Student: The target is an archaeal protein with a putative pyridoxamine 5'-phosphate oxidase domain: MATSEIILEEAPYLNLTTKGRRTGLSRTVELWFAFEDGKLFFLAHENSNWWKDLGKTPRVEIEVGEILFEGTGNLIQEQLEHVFNLFRRKYGDDQVSRWYGGHRSNRRVVAVELGKVLGKRPSEKMRPIELAA

The starting design is a 90-residue minibinder: MSEEEKKKLKKIIKKQMKKFRKKVKKMIEKMGGKVPEKVLKKIEEMQDKLEKELMELVEEGLGIPPPYAPPISIDDVEQDVEYLLHEVKQ

The predicted pose of the binder on its target:
């Protein structure tokens, strides 16, 4: 298991940078995510801008554990239940219900395939995932 | 959650919203007075709705949401305002 995979499995959140679909300006958001089989998965609120921006410009940047990755995003709505299960395992049923528990149809499911590493820093200790509750 | 904790969190939200409203005002000022009244009212409604929703989460005992999970966030409303002003500019 590569060192980057350990960081991806354990980090509680990441920064996603997208290109604004109308302005062309970069915007960075902090997101919960799940990691499985070399892919990152996200549950975007349907009203958020970042998944719409990603739909127009699929090439994105991911920063996690002070590692910067190139990524390519896709909408994968058919995997909604699977990705919710990934989130429940990572963050706990209570936290997912609290913050994501509205209508499931309000969530847009995005996968990001990671590409090359664009940069690194000497890492500090990996932070544990914050416990739900 | 105690009433004291709720009051404390509500003060934090008010400070965040005050800072955000100032930022939006500057964005509008950069438009040089060219923003239609209808758009100004919509932007004000968006800010009011955001504040109300954040306050409701605290009142319900959920607390201040993490920046990455809620159905509505300051960052998304800011970008929505940016998009509206960009459309006016066009």
């Amino acid at each position: 298991m590569a060192t980057s995979e350990i960081i991806l499995e354990e980090a509680p959140y990441l920064n996603l940078t997208t290109k604004g679909r109308r302005t062309g300006l970069s915007r960075t958001v902090e997101l919960w995510f799940a990691f499985e089989d070399g892919k990152l998965f996200f549950l975007a609120h349907e009203n958020s801008n970042w998944w719409k921006d990603l739909g127009k410009t699929p090439r994105v940047e991911i920063e996690v554990g002070e590692i910067l990755f190139e990524g390519t995003g896709n909408l994968i709505q058919e995997q909604l239940e699977h990705v919710f299960n990934l989130f429940r395992r990572k963050y706990g049923d209570d936290q997912v219900s609290r913050w994501y528990g509205g209508h499931r149809s309000n969530r847009r499911v995005v996968a990001v395939e990671l590409g090359k590493v664009l940069g690194k820093r000497p890492s500090e200790k990996m932070r544990p995932i914050e416990l739900a509750a | 959650m105690s009433e004291e904790e709720k009051k404390k969190l509500k003060k934090i939200i008010k400070k965040q919203m005050k800072k955000f409203r100032k930022k939006v005002k500057k964005m509008i000022e950069k438009m040089g007075g060219k923003v239609p009244e209808k758009v100004l009212k919509k932007i004000e409604e968006m800010q009011d709705k955001l504040e109300k929703e954040l306050m409701e989460l605290v009142e319900e005992g959920l607390g201040i949401p993490p920046p990455y999970a809620p159905p509505i966030s300051i960052d998304d409303v800011e970008q929505d305002v940016e998009y509206l002003l960009h459309e006016v500019k066009q």

Where do they meet?

Tutor: Two parts of the binder make contact. A proline-rich loop lies against the target's Tyr13, Leu31, Trp32, Trp99 and Tyr100. The binder's third helix faces a more polar surface, including the target's Arg22, Arg27, Ser48, Asn49 and Asp53. All the structures and outcomes here are computed predictions, not laboratory measurements. Each trial makes one edit to the binder and is compared with the working design, the best so far.

Student: Would you expect Asp76Gln to destabilise the binder–target complex?

Tutor: Yes, the complex is predicted to be less stable. Asp76, in the third helix, rests against the target's Ser48 and hydrogen bonds with its Asn49, using both side chain and backbone. Glutamine is longer and uncharged, so it may fit that close arrangement poorly. The variant has no reliable pose, which leaves its contacts unknown. The starting sequence remains the working design.

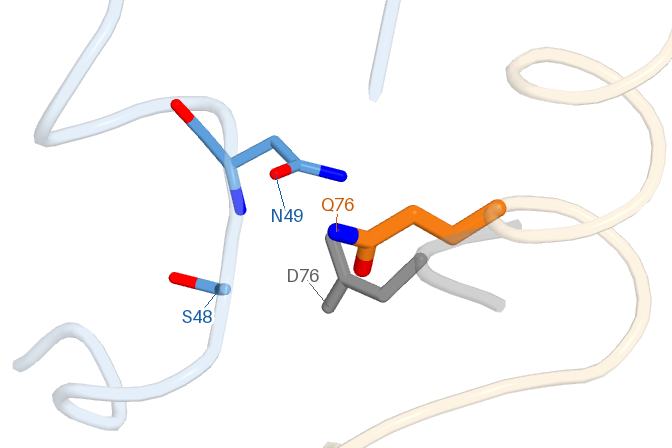
Asp76Gln beside the target's Ser48 and Asn49, with the old side chain gray, the new one orange and target residues blue. The close-ups each come from a single predicted structure, whose polar contacts are dashed; the text goes by what most predictions agree on, which may be fewer bonds.

Student: What happens to binding in the Glu87Trp variant?

Tutor: Predicted binding drops sharply. Glu87, near the end of the same helix, forms a salt bridge with the target's Arg22. Tryptophan removes the negative charge and adds a bulky ring system, and either could explain why the binder is no longer placed with confidence. Glu87 stays.

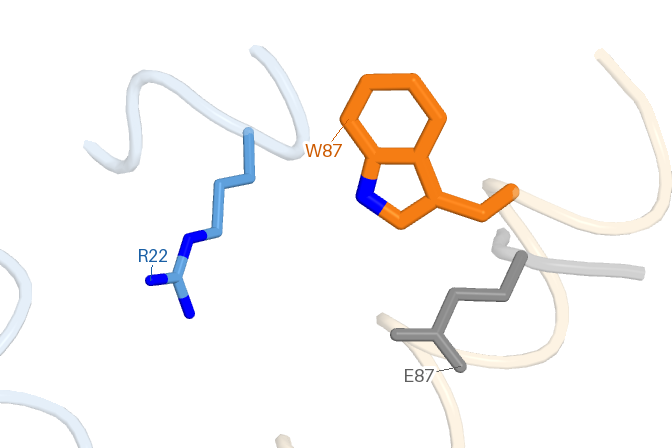
Glu87Trp with the target's Arg22.

Student: Does Glu78Arg make this binder stickier to the target?

Tutor: No, it is predicted to be less sticky. Glu78, also in the third helix, pairs with the target's Arg27. The edit puts a positive charge where a negative one meets that arginine, so attraction plausibly turns into repulsion. The new pose is uncertain, and the edit is dropped.

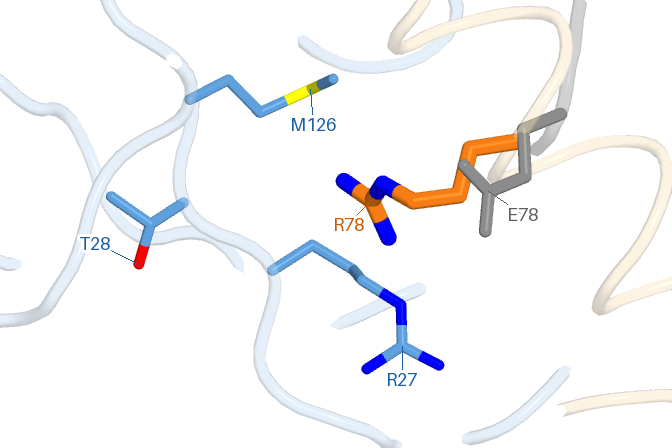
Glu78Arg near the target's Arg27 and Thr28.

Student: Would you expect Tyr83Phe to destabilise the complex?

Tutor: Yes, the predicted loss of stability is large. From the third helix, Tyr83 lies against the target's Arg21, Arg22 and Thr23, and hydrogen bonds to the Arg21 backbone and to Asp53. Phenylalanine keeps the ring but lacks the hydroxyl that makes those bonds, and it yields no trustworthy pose. I infer that a purely nonpolar side chain is a poor match for these polar surroundings. The edit is not kept.

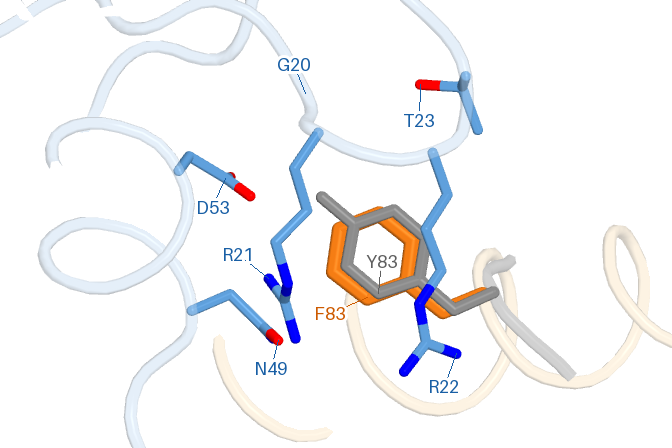
Tyr83Phe, overlaid on the earlier design's pose, with the target's Arg21, Arg22, Thr23 and Asp53.

Student: What happens to binding with Tyr68Glu?

Tutor: It is predicted to fall steeply. Tyr68 sits in the binder's loop and touches the target's Tyr13, Leu31 and Trp32. Glutamate gives up that ring contact and brings a charge to a largely nonpolar patch, close to the target's own Glu30. That may be the cost, though the pose is too uncertain to confirm it. The working design is unchanged.

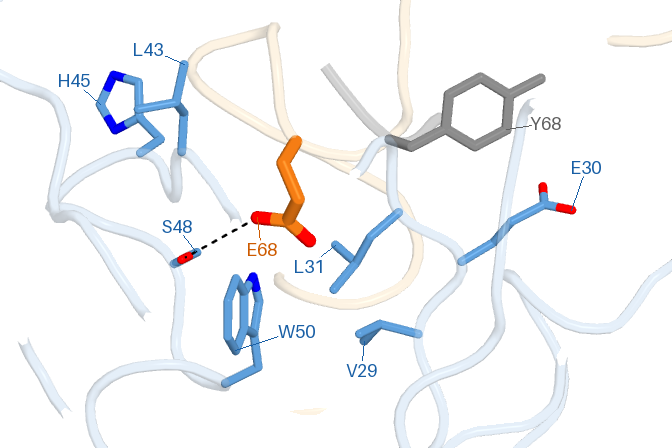
Tyr68Glu near the target's Val29, Glu30, Leu31 and His45.

Student: Does Asp76Glu make the binder stickier?

Tutor: No, the prediction is for weaker binding, with no dependable pose. Glutamate preserves the charge and adds just one methylene group. Charge alone therefore seems insufficient: the acid probably has to sit at aspartate's distance from the helix to meet the backbone of the target's Asn49. Asp76 stays.

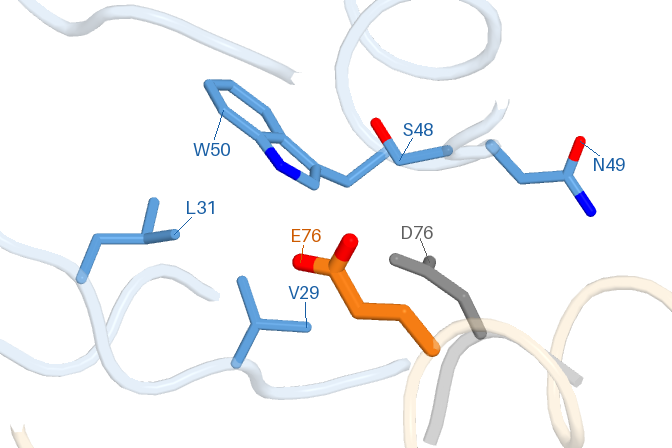
Asp76Glu with the target's Ser48, Asn49 and Trp50.

Student: Would you expect His86Ala to destabilise the complex?

Tutor: No, predicted stability stays about the same. His86, late in the third helix, touches the target's Arg22 and Thr23 and hydrogen bonds to the Arg22 backbone. Alanine makes no lasting contact with the target, so those interactions apparently add little. A contact can appear in a structure without being needed. With nothing gained, the working design keeps histidine.

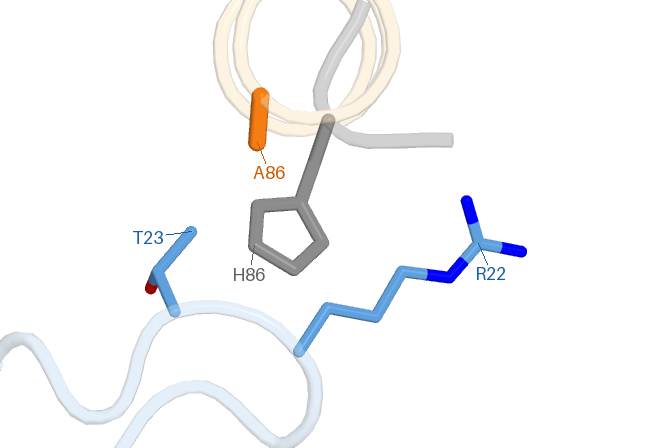
His86Ala beside the target's Arg22 and Thr23.

Student: What happens to binding in the Tyr68Lys variant?

Tutor: Expected binding goes down a long way, and the binder's placement becomes unclear. Lysine replaces the ring that lies against the target's Tyr13, Leu31 and Trp32 with a flexible, positive chain. Since glutamate fares badly too, this spot seems to disfavor long, charged side chains of either sign. The edit is discarded.

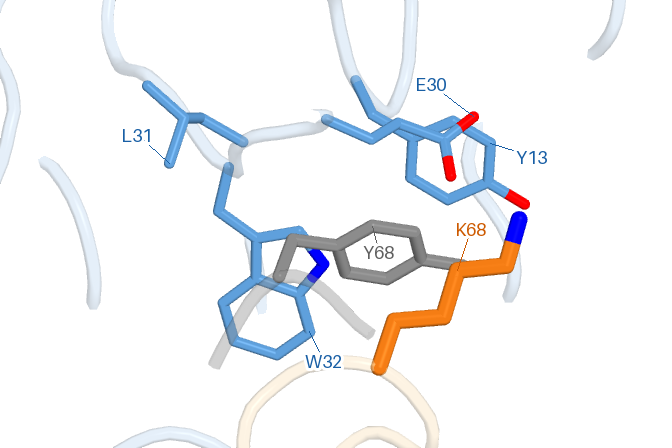
Tyr68Lys, superimposed on the earlier design's pose, with the target's Tyr13, Glu30, Leu31 and Trp32.

Student: Does Asp76Lys make the binder stickier?

Tutor: No, it is predicted to be far less sticky. Aspartate can accept a hydrogen bond from the backbone of the target's Asn49, whereas lysine's charged tip can only donate, and it reaches much farther. That double mismatch may explain why the loss is greater than with glutamine or glutamate. No convincing pose emerges, and Asp76 remains.

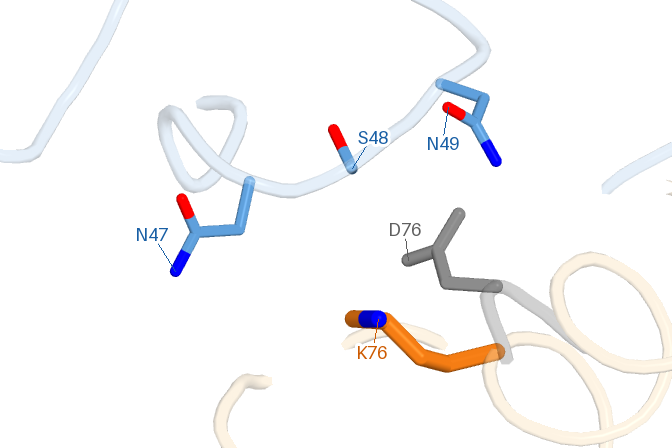
Asp76Lys near the target's Asn47, Ser48 and Asn49.

Student: Would you expect Asp80His to destabilise the complex?

Tutor: Yes, the modelled complex is less stable. Asp80 lies one helical turn beyond Asp76 and also hydrogen bonds to the target's Asn49. Histidine can form hydrogen bonds, but its larger ring holds the polar atoms in different places and lacks the negative charge. It may be unable to reproduce the bond, although the pose is too doubtful to tell. Asp80 is retained.

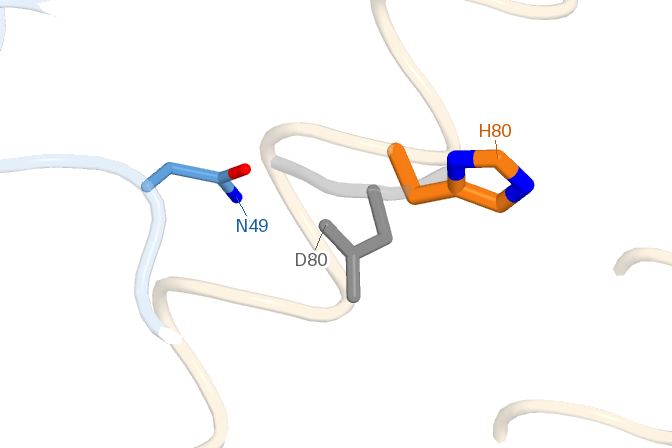
Asp80His with the target's Asn49.

Student: What happens to binding with Tyr68Pro?

Tutor: Predicted binding goes down, though less than with the charged replacements. Proline cannot cover the target's Tyr13, Leu31 and Trp32 as tyrosine does. It also removes a backbone NH and makes four prolines in a row, which may restrict how the loop settles. Without a reliable pose these effects can't be separated. The edit is left out.

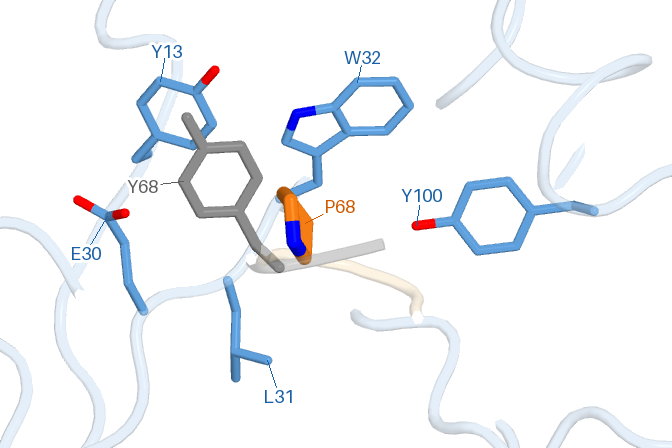
Tyr68Pro among the target's Tyr13, Glu30, Leu31 and Trp32.

Student: Does Tyr68Val make the binder stickier?

Tutor: No, it is expected to be much less sticky, and its position on the target is unresolved. Valine is nonpolar, like much of the patch around the target's Leu31 and Trp32, but evidently that is not enough. Being short and branched, it probably loses the ring's contacts while offering no side-chain hydrogen bond in exchange. The working design is still the starting sequence.

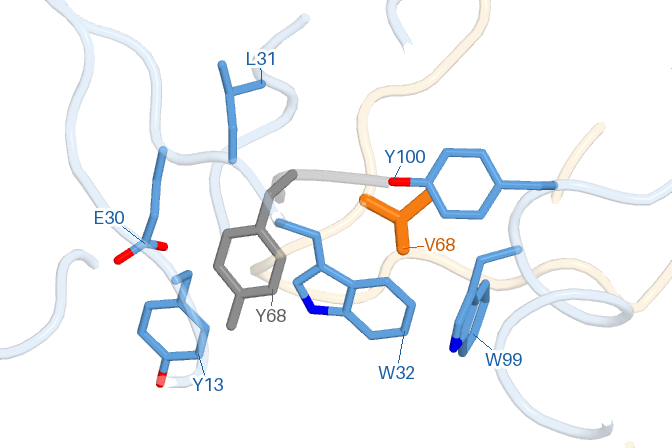
Tyr68Val with the target's Tyr13, Leu31, Trp32 and Trp99.

Student: Would you expect Pro70Gly to destabilise the complex?

Tutor: No, the complex is predicted to become more stable. Pro70, in the binder's loop, only grazes the target's Arg107. Gly70 brushes both Arg107 and Trp99, too small a change in contacts to explain the gain. Swapping the most constrained residue for the most flexible might let the loop settle better, but that is conjecture. Pro70Gly enters the working design, and edits now build on it.

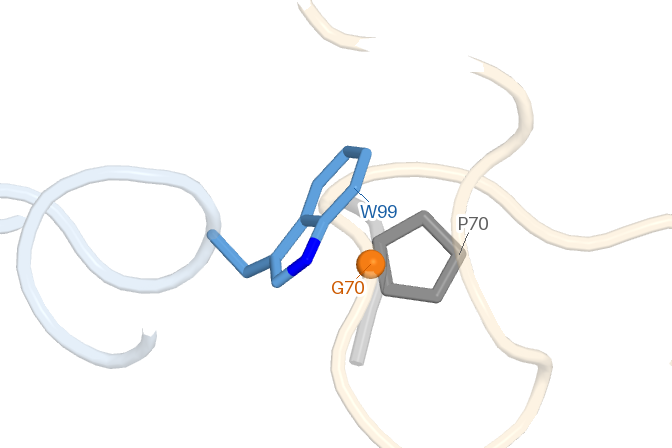
Pro70Gly near the target's Trp99.

Student: What happens to binding in the Gly63Tyr variant?

Tutor: It is predicted to decrease greatly. Gly63, earlier in the loop, makes only glancing contact with the target's Trp99, and the variant has no credible pose, so the contacts say little about why. Tyrosine might crowd the interface, or the loop might need a backbone bend that glycine allows. Gly63 stays.

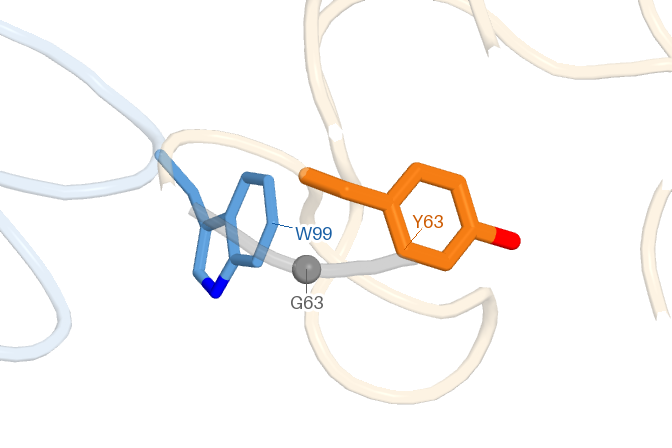
Gly63Tyr, laid over the earlier design's pose, with the target's Trp99.

Student: Does Asp76Ser make the binder stickier?

Tutor: No, predicted binding is much weaker. In the working design, Asp76 still rests on the target's Ser48 and hydrogen bonds to its Asn49 backbone. Serine is small and polar, but its hydroxyl has less reach and no charge, so it probably can't stand in for the carboxylate. The pose becomes unreliable, and the edit is rejected.

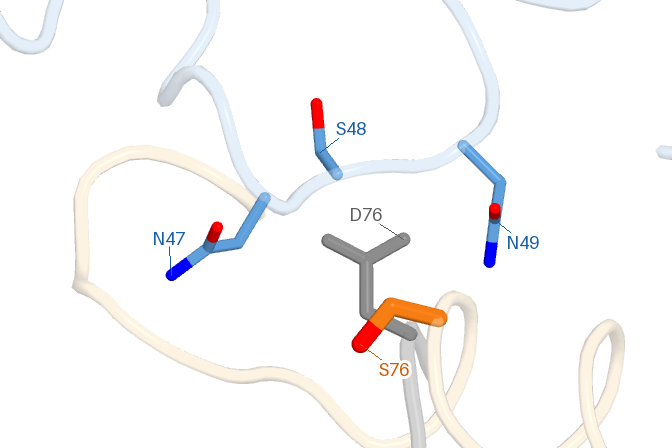
Asp76Ser beside the target's Asn47, Ser48 and Asn49.

Student: Would you expect Asp76Gly to destabilise the complex?

Tutor: Yes, it is computed to be far less stable, with no clear pose. Glycine leaves no side chain to meet the target's Ser48 or Asn49, and it tends to loosen helices. Longer, shorter and oppositely charged replacements all lose here, which suggests that aspartate's size and charge matter together. Asp76 is kept.

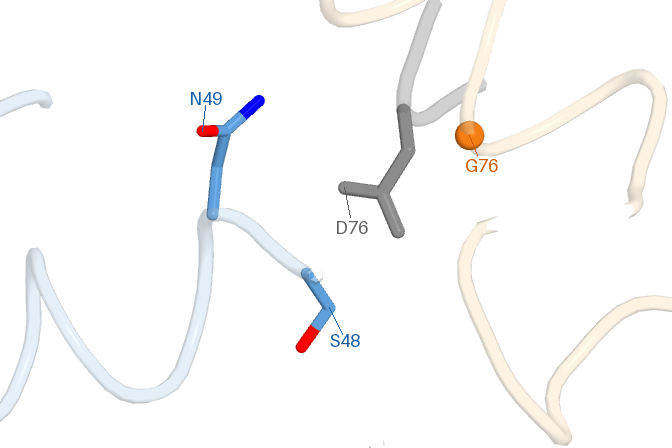
Asp76Gly with the target's Ser48 and Asn49.

Student: What happens to binding with Glu82Ala?

Tutor: It falls heavily in the prediction. Glu82, one helical turn from Glu78, forms a second salt bridge to the target's Arg27. Alanine suits helices and adds no bulk, so the missing acid is the likeliest cause, though the variant's pose is uncertain. Glu78 alone apparently can't make up for it. Glu82 stays.

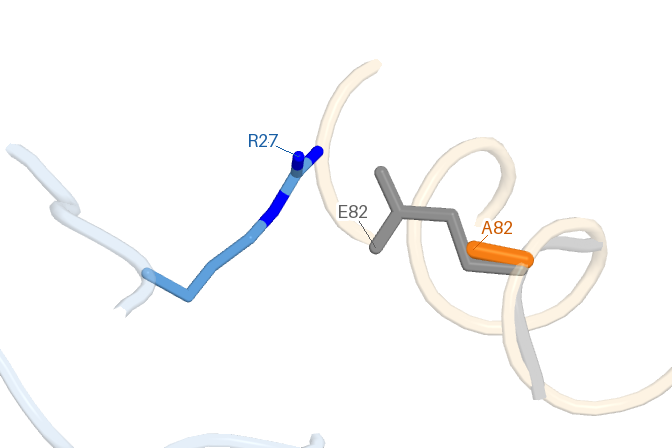
Glu82Ala, placed on the earlier design's pose, with the target's Arg27.

Student: Does Tyr68Asn make the binder stickier?

Tutor: Yes, it is predicted to be stickier. In the working design, Tyr68 lies against the target's Glu30, Leu31 and Trp32, with a backbone-to-backbone hydrogen bond to Trp32. Asn68 trades these for contact with the target's Val29 and a hydrogen bond to the Glu30 backbone. Elsewhere, the binder's Pro71 gains contact with the target's His45, and the binder's Asp75 with the target's Val29.

A short, neutral amide seems able to engage the edge of the target's strand and let nearby residues settle closer, which the other replacements may not manage. Those were tried with Pro70 still present, however, so glycine could be helping too. Tyr68Asn joins Pro70Gly in the working design.

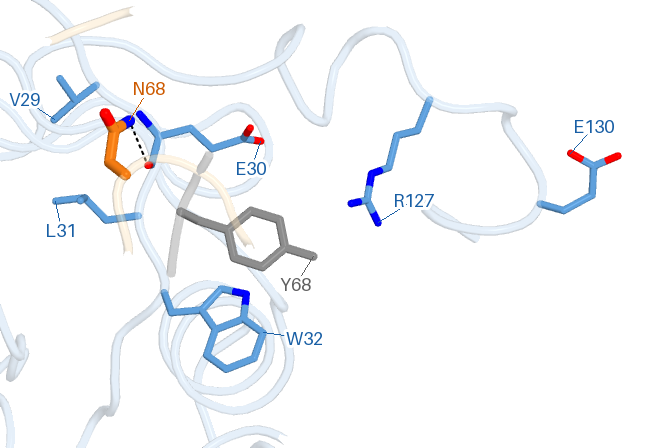
Tyr68Asn with the target's Val29, Glu30, Leu31 and Trp32.

Student: Would you expect Tyr83Glu to destabilise the complex?

Tutor: No, it is predicted to stabilise it. Tyrosine's hydrogen bonds to the target's Arg21 backbone and Asp53 disappear, as does its contact with Thr23. Glu83 still lies against the target's Arg22 and now forms a salt bridge with it. Phenylalanine gives up the same hydrogen bonds with nothing polar to replace them, so I infer that this position needs a polar interaction with the target, and that a charge pair serves well. The edit is carried forward.

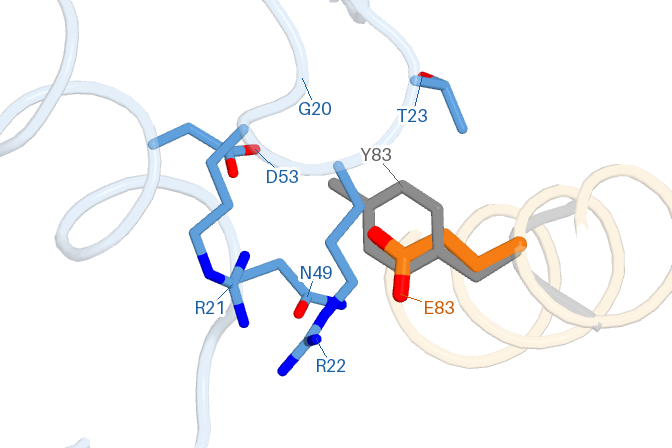
Tyr83Glu among the target's Arg21, Arg22, Thr23 and Asp53.

Student: Which design is best overall?

Tutor: The one combining Tyr68Asn, Pro70Gly and Tyr83Glu. Its interface is modelled with confidence, and it is predicted to bind far better than the start.

Its sequence is: MSEEEKKKLKKIIKKQMKKFRKKVKKMIEKMGGKVPEKVLKKIEEMQDKLEKELMELVEEGLGIPPPNAGPISIDDVEQDVEELLHEVKQ

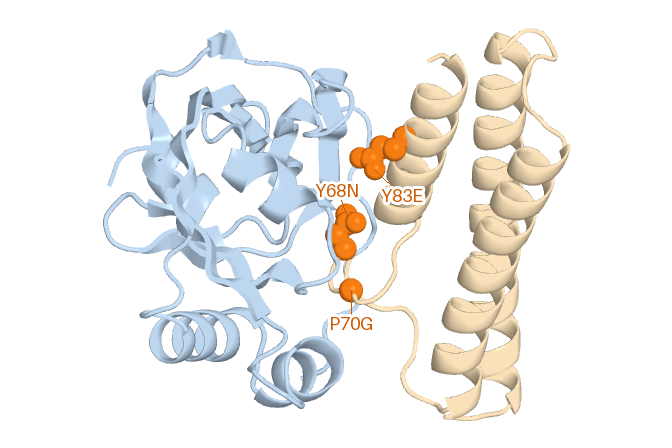
The whole final complex, with the target pale blue, the binder pale orange and the side chains that differ from the start as orange spheres.

Student: So what does this target want from a binder?

Tutor: Along the helix, the predictions favor well-placed acids: aspartates at 76 and 80 for the target's Asn49, glutamates at 78 and 82 for its Arg27, and glutamate at 83 for its Arg22. Glu87 fares better than tryptophan, though its salt bridge is absent from the final interface. His86 appears dispensable.

In the loop, they favor glycine at 63 and 70, and a small neutral amide at 68 that can bond to the target's Glu30 backbone. The binder's Leu62, Pro65, Pro66, Pro67 and Ala69 cover the target's aromatic Tyr13, Trp32, Trp99 and Tyr100, although no trial tests them.

The predictions argue against changing the length or charge of Asp76, removing or reversing the acids facing the target's Arg27, and adding bulky rings at 63, 80 or 87. They also disfavor phenylalanine at 83 and, at least alongside Pro70, charged side chains, valine or proline at 68.